User: The target is a Bacillaceae protein with a glyoxalase/fosfomycin resistance/dioxygenase domain: MKQSLLRIGSTYLPVMDVKRATEWYVSNLNAELSYLDQDKAILNMAHQSIFLVKAQEKECANFYDREGKEHFSLTFEVDGLRELEMLREEFLSKNMKVGELENRGHTGRNFVFYDLDGNMFDVWSEISPEFKERYLVPDPISEESTE

The starting binder is a nanobody: QVQLVESGGGLVQPGGSLRLSCVASGFTDDEDDIVIQGWFRQAPGKEREGLSRILLNESDSTSYSDSVKGRFTISRDNAKNTVYLQMNSLKPEDTAVYYCARKVYDADEGTTPDYWGQGTQVTVSS

In silico complex, binder last:
């Protein structure tokens, strides 16, 4: 109602070279650059503010699960399997490091990709219902919404 | 001191082609800067629409809006400080004033304001 956390406002990613990483995000993920200095960049993409922060070599946002496997900290969404497959092929054509298309035993499909610094990201073919209702509901053309 | 000047607009029949040029002068970029130039257009009574942008680095990474992808190509000639927009398969709905814009992100001096050219008219009419 009034004094709770409203949303995740920003995500922070460690990078070794701020300028090089920024150019990579702009070029490969079509990020919008809004701020740059020697220690950080602020990007807008995927409805989020993303900070690239200068960090030491080998720092990344990944964690290790209890089996010691490297794990992503966040998931990007796309709208459907076709969009997921097209995006994966686009990333491959750009020589990005991209994982296999996965069936993880839930609705939809996934793949992972990595930035220059090894930050691991998940991509999922499904959109959260709240986001879809709020931002992606098509306008009625000349008829009532069918659902 | 700094300036962007568009040229190459005019009247063309549907299906035709035009090449717009944007000459940049007076800009002093260093190796720590990130420089992005883009093309925009505005038809009467409509909002300004981004069409294409180019990241001015060794790779010249480009992107396009869906409305022009496949028909328009952004490119540059670094020796002439010029960015081009090649417009093919022009349609009446491409009629607008076309603007180039430049944004420089300077790690030491901070972000500068966007720079805009004066615009060049493109009219596609039978």
């Amino acid at each position: 109602m009034k004094q709770s956390l409203l949303r995740i406002g920003s995500t922070y990613l460690p990078v070794m070279d701020v300028k090089r990483a920024t150019e990579w995000y702009v070029s490969n993920l079509n990020a919008e650059l809004s701020y740059l200095d020697q220690d950080k960049a602020i990007l807008n993409m995927a409805h989020q503010s993303i900070f690239l922060v200068k960090a030491q070599e080998k720092e990344c946002a990944n964690f290790y699960d209890r089996e010691g496997k490297e794990h992503f900290s966040l998931t990007f969404e796309v709208d459907g399997l076709r969009e997921l497959e097209m995006l994966r092929e686009e990333f491959l054509s750009k020589n990005m490091k991209v994982g296999e298309l996965e069936n993880r035993g839930h609705t939809g499909r996934n793949f992972v990709f990595y930035d220059l610094d090894g930050n691991m990201f998940d991509v999922w073919s499904e959109i959260s219902p709240e986001f879809k209702e709020r931002y992606l509901v098509p306008d009625p053309i000349s008829e009532e919404s069918t659902e | 001191q700094v300036q962007l000047v568009e040229s190459g607009g005019g009247l063309v029949q549907p299906g035709g082609s035009l090449r717009l040029s944007c000459v940049a002068s007076g800009f002093t970029d260093d190796e720590d800067d990130i420089v992005i130039q883009g093309w925009f257009r505005q038809a009467p009574g409509k909002e300004r629409e981004g069409l294409s942008r180019i990241l001015l680095n060794e790779s010249d990474s480009t992107s396009y809006s869906d409305s022009v992808k496949g028909r328009f190509t952004i490119s540059r000639d670094n020796a002439k400080n010029t960015v081009y927009l090649q417009m093919n398969s022009l349609k009446p709905e491409d009629t607008a004033v076309y603007y180039c814009a430049r944004k420089v992100y300077d790690a030491d001096e901070g972000t500068t304001p966007d720079y805009w050219g004066q615009g060049t008219q493109v009219t596609v009419s039978s």

Where does it sit?

Reply: It covers target helix residues V18, K19, T22, E23, V26 and S27, strand residues L33 to L36, and loop residues N30, D37 and Q38. Numbering is sequential along each chain, with no antibody scheme. All structures and binding effects here are computed, not measured.

User: The first candidate swaps I to V at position 34 in the binder's CDR1, where isoleucine rests against target K19, T22, E23, L33 and L36. How would you describe the impact on binding?

Reply: Negative, by prediction. Valine keeps K19, L33 and L36 but loses T22 and E23, probably because it is too short to fill the space between helix and strand. The starting design remains the parent, the best so far, on which each candidate is built.

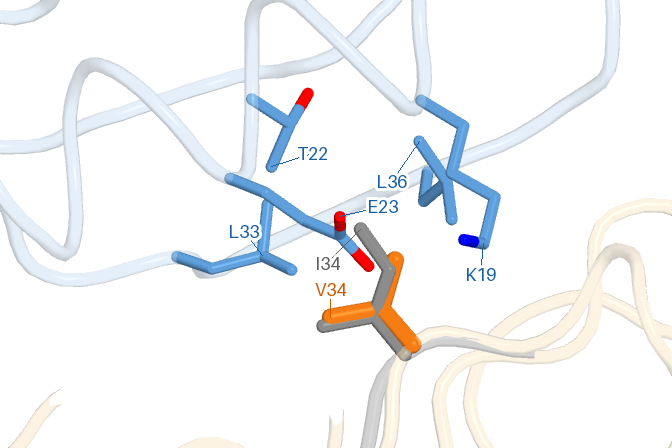
I to V at position 34, with the old side chain gray, the new one orange, and target K19, T22, E23, L33 and L36 blue. Dashes in these pictures mark polar contacts in a single prediction; the description keeps to bonds found in a majority of the models.

User: In CDR3, Y105 touches target L33, S34 and L36 and hydrogen-bonds to the L33 backbone. My colleague thinks Y to V at position 105 weakens binding. Is that so?

Reply: Yes, the prediction agrees. Valine retains L33 and L36 but loses S34 and the hydrogen bond. Binder R53 gains contacts with target N30 and A31, apparently too little to make up for the ring.

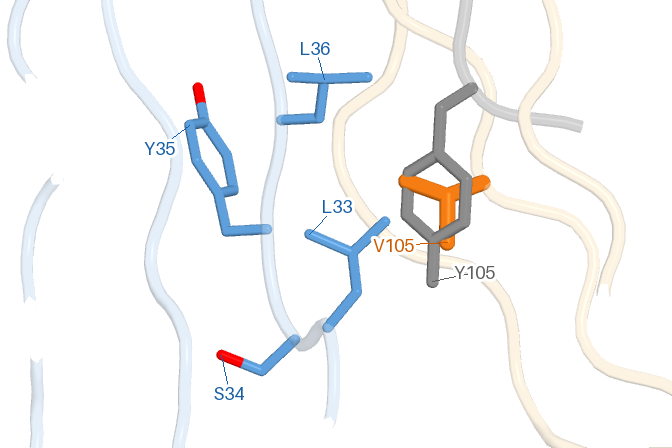
Y to V at position 105, beside target L33 to L36.

User: Binder A107 lies against target D37 and Q38. Claim: A to Q at position 107 leaves binding about equal. True or false?

Reply: False; this candidate is predicted to bind better and becomes the parent. Glutamine also reaches target L36 and hydrogen-bonds to the D37 backbone, while its own backbone bonds with that of Q38. A longer side chain with an amide tip seems to suit this loop's exposed backbone.

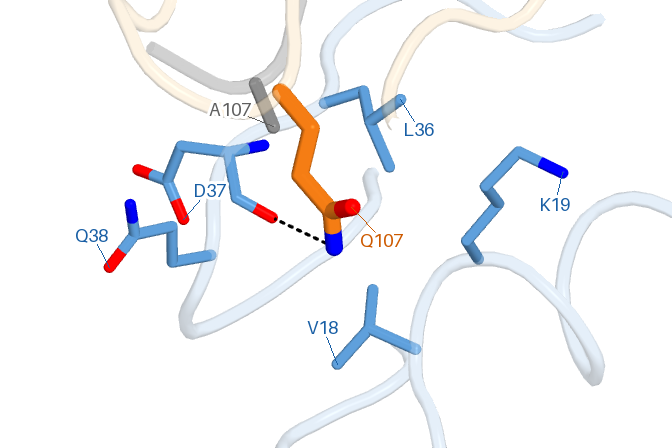
A to Q at position 107, near target L36, D37 and Q38.

User: Next come D to E at position 32 and I to L at position 34. Binder D32 grazes target K19, and I34 bridges helix and strand. True or false: the pair favors binding.

Reply: False; it is expected to disfavor binding. Binder E32 still only grazes K19, L34 loses K19, and Y105 loses target S34. Leucine's different branching may fit less well, though the swaps are not separated.

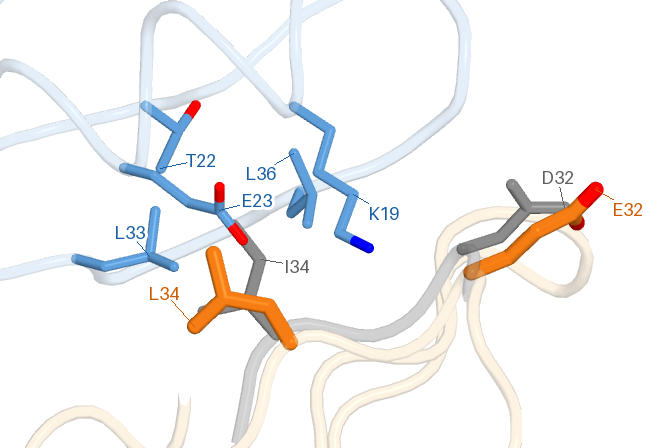
D to E at position 32 and I to L at position 34, with target K19, T22, E23, L33 and L36.

User: What is the impact of Y to E at position 105, replacing the ring that lies on target L33, S34 and L36?

Reply: Strongly negative, by prediction. No reliable pose emerges, so there are no new contacts to describe. A carboxylate is costly to strip of water and probably suits this leucine-lined patch poorly.

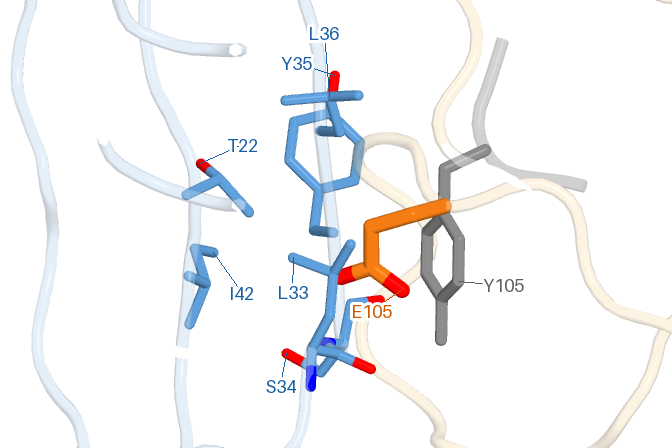
Y to E at position 105, laid onto the parent's pose near target T22, L33 to L36 and I42.

User: Y to F at position 105 removes the hydroxyl from the tyrosine that bonds to target L33's backbone. Does it bind more poorly, as my colleague thinks?

Reply: No, it is predicted to bind more strongly, and it becomes the parent. Phenylalanine keeps L33, S34 and L36 without the hydrogen bond. The ring seems to be what matters, and burying the hydroxyl may cost more than its bond repays.

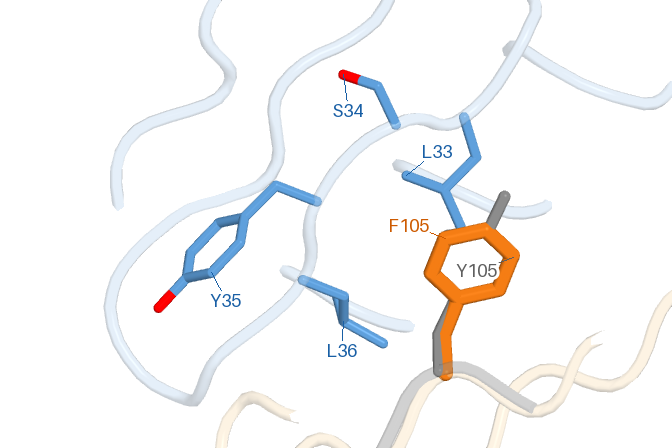
Y to F at position 105, against target L33 to L36.

User: Take R to K at position 53 with F to L at position 105. In CDR2, R53 hydrogen-bonds to target N30 and the V26 backbone, while F105 covers the strand. Is it true that candidate and parent bind about equally?

Reply: No, modelled binding is far worse, with no dependable pose. Lysine may miss arginine's hydrogen bonds, and leucine lacks the flat ring, but either or both could be responsible.

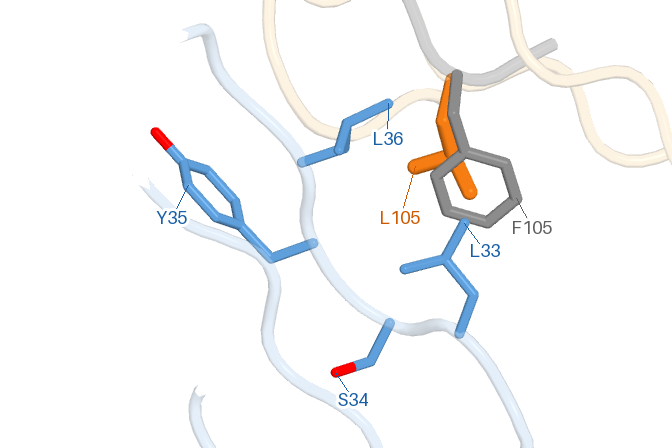
F to L at position 105, with target L33 to L36.

User: Binder E31 bonds through its backbone to target K19, and D108 hydrogen-bonds to target Q38. True or false: E to R at position 31 plus D to T at position 108 favors binding.

Reply: False; predicted binding falls sharply and the binder shifts. R31 keeps the backbone bond, but T108 loses Q38 and merely brushes target S34, Y35 and L36. That lost bond is a plausible cause, though this pair cannot establish it.

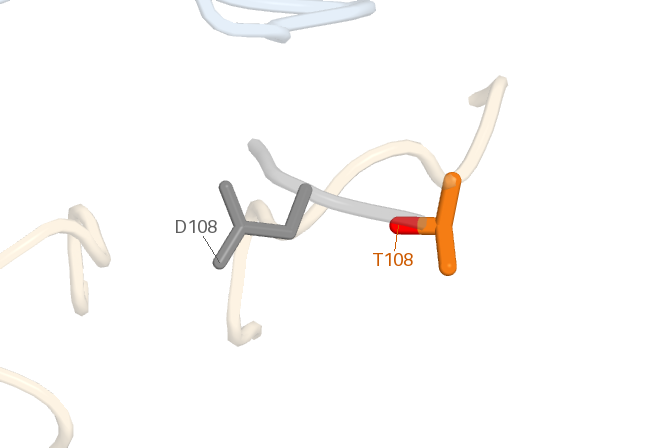
D to T at position 108, with the parent laid onto the candidate's pose.

User: Binder D33 in CDR1 only skims target K19. How would you describe the effect of D to Q at position 33?

Reply: Negative, as modelled. Glutamine skims K19 too, and the pose moves. These contacts do not explain the decline.

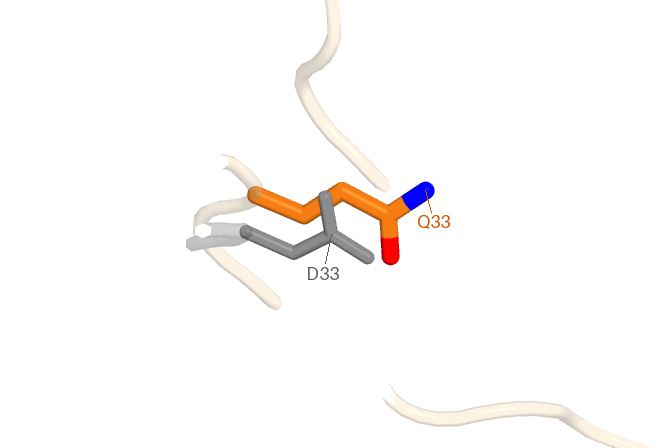
D to Q at position 33 of the binder.

User: Binder Q107 touches target L36 to Q38 and bonds to the loop's backbone. My colleague expects Q to L at position 107 to bind more poorly. Your opinion?

Reply: The prediction supports your colleague. In a shifted pose, leucine keeps the packing and the Q38 backbone bond and adds target K19, while binder S61 bonds to target S27. The bond to D37 disappears, suggesting that the amide is worth more than extra nonpolar contact.

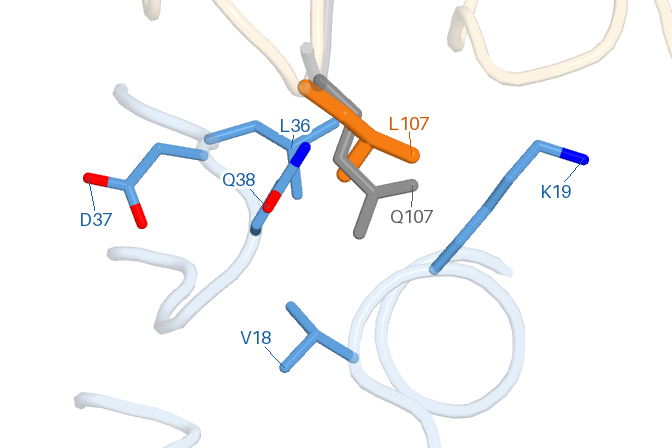
Q to L at position 107, among target V18, K19 and L36 to Q38.

User: Now D to T at position 108 comes alone, replacing the partner of target Q38. Claim: binding stays about equal. True or false?

Reply: False; computed binding is far worse. T108 only brushes target S34 to L36, and the pose shifts. Binder Q107 trades its bonds to D37 and Q38 and its packing on L36 for a backbone bond with L36. Binder E109 meets target Y35, and G110 pairs with the S34 backbone. Aspartate probably holds CDR3 in register, and this swap could account for the earlier pair's decline.

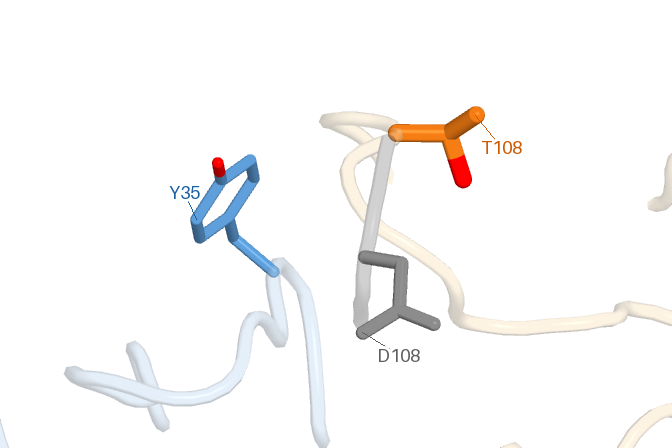
D to T at position 108 near target Y35, with the parent laid onto the candidate's pose.

User: Binder F105 sits on target L33, S34 and L36, and G110 lightly touches Y35 to D37. Would F to W at position 105 with G to L at position 110 favor binding?

Reply: No, it is predicted to disfavor binding heavily. Tryptophan contacts L33, Y35 and L36 but not S34, and L110 only grazes Y35. Added bulk at either position may be hard to accommodate.

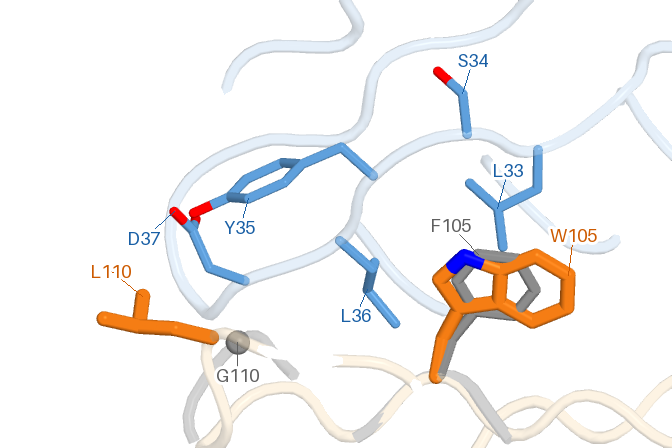
F to W at position 105 and G to L at position 110, along target L33 to D37.

User: What impact do F to I at position 105 and D to L at position 108 have? The old residues cover the target strand and bond to Q38, respectively.

Reply: A very negative one, in the prediction, with no trustworthy pose. Isoleucine has no ring and leucine's side chain cannot hydrogen-bond, so both may contribute.

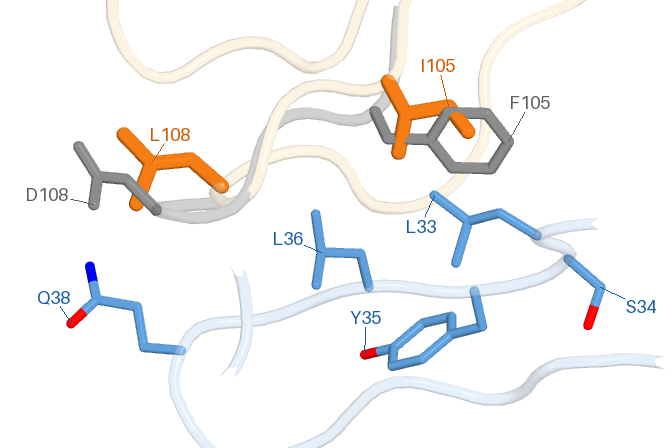
F to I at position 105 and D to L at position 108, with target L33 to L36 and Q38.

User: Binder D32 just reaches target K19. Is my colleague correct that D to T at position 32 weakens binding?

Reply: Yes, as predicted. Threonine grazes target K19 and L36, and binder S61 bonds to target S27, which leaves the loss unexplained. Charge alone is an uncertain explanation, since the earlier pair with glutamate here also fares worse.

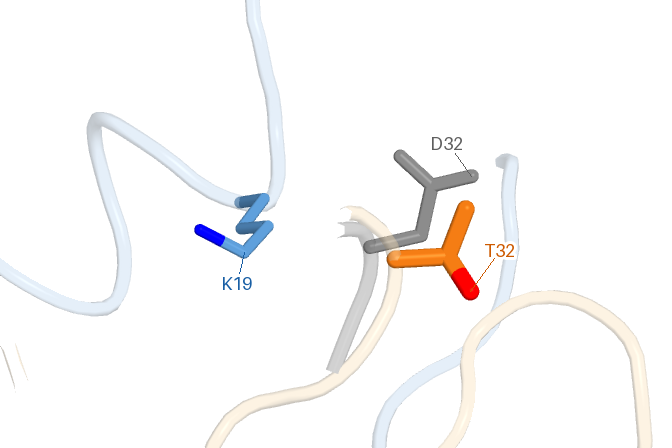
D to T at position 32, near target K19.

User: Neither D30 in CDR1 nor P113 in CDR3 steadily contacts the target. Claim: D to S at position 30 with P to S at position 113 binds about like the parent. True or false?

Reply: False; it is predicted to bind better and becomes the parent. Neither serine makes lasting contact. Binder S61 gains its bond to target S27, but that also happens in weaker candidates. An effect on loop shape is possible, and neither swap can be credited alone.

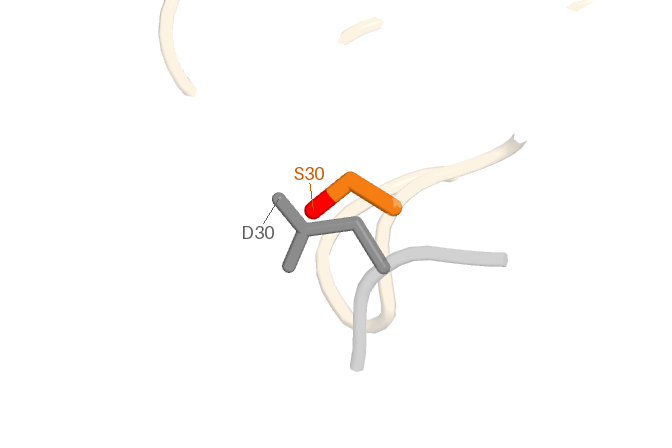
D to S at position 30 of the binder.

User: In CDR2, L55 rests on target E23 and V26, while F105 now spans target L33 to L36. True or false: L to S at position 55 with F to L at position 105 favors binding.

Reply: False; expected binding is far weaker, and the placement is uncertain. Both swaps shrink nonpolar surfaces, which probably undermines packing on helix and strand.

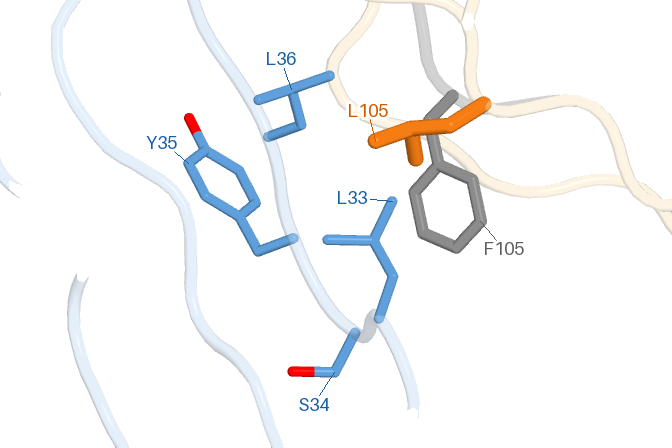
F to L at position 105, beside target L33 to L36.

User: How would you describe L to V at position 55 with G to L at position 110? The old leucine contacts target E23 and V26, and the glycine skims Y35 to D37.

Reply: Strongly negative, by prediction. V55 keeps both contacts and L110 meets D37, but the pose shifts. Binder R53 gains a bond to target A31's backbone and a salt bridge with target E32, and binder N57 bonds to E23, while Q107 loses its backbone bond with Q38. Leucine at 110 may displace CDR3, though it is never tested alone.

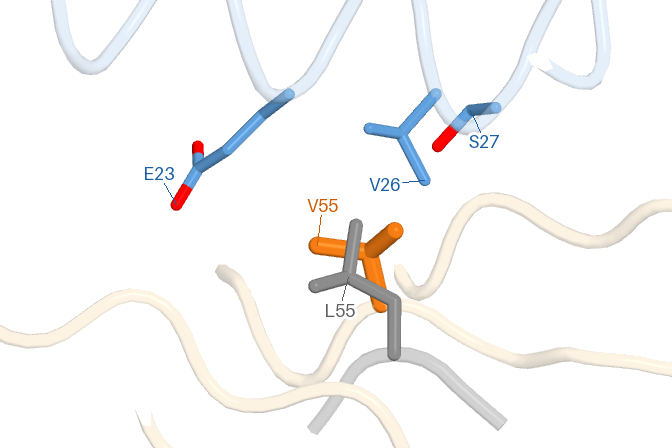
L to V at position 55, with target E23, V26 and S27.

User: Which design is best overall?

Reply: The one combining A to Q at position 107, Y to F at position 105, D to S at position 30 and P to S at position 113. It has a confidently modelled interface and is predicted to bind far better than the start: QVQLVESGGGLVQPGGSLRLSCVASGFTDSEDDIVIQGWFRQAPGKEREGLSRILLNESDSTSYSDSVKGRFTISRDNAKNTVYLQMNSLKPEDTAVYYCARKVFDQDEGTTSDYWGQGTQVTVSS

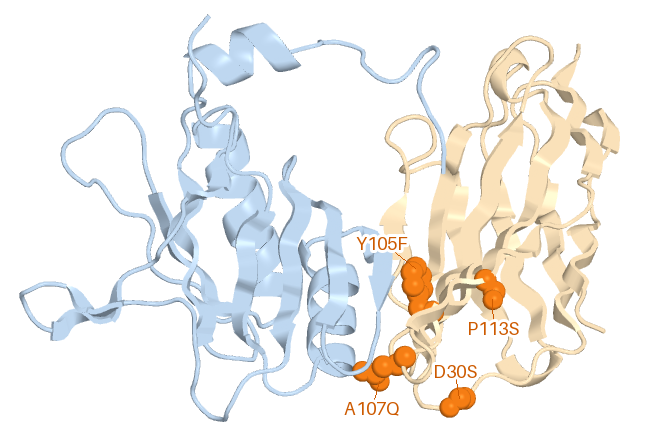
The final complex, with the target pale blue, the binder pale orange, and side chains changed from the start as orange spheres.

User: What does this target want from a binder?

Reply: The predictions favor nonpolar packing flanked by hydrogen bonds. Binder I34 bridges helix and strand, L55 rests on the helix, and phenylalanine at 105 covers the strand. On one side, an amide at 107 and aspartate at 108 engage target D37 and Q38. On the other, binder R53, S61 and framework S63 supply polar groups to target V26, S27 and N30. Binder E31's backbone holds target K19, and serines at 30 and 113 are favored as a pair.

The predictions disfavor valine at 34, valine or glutamate at 105, leucine at 107, threonine at 108, and the tested replacements of D32 and D33. Changes at 53, 55 and 110 look risky too, though that evidence comes only from paired swaps.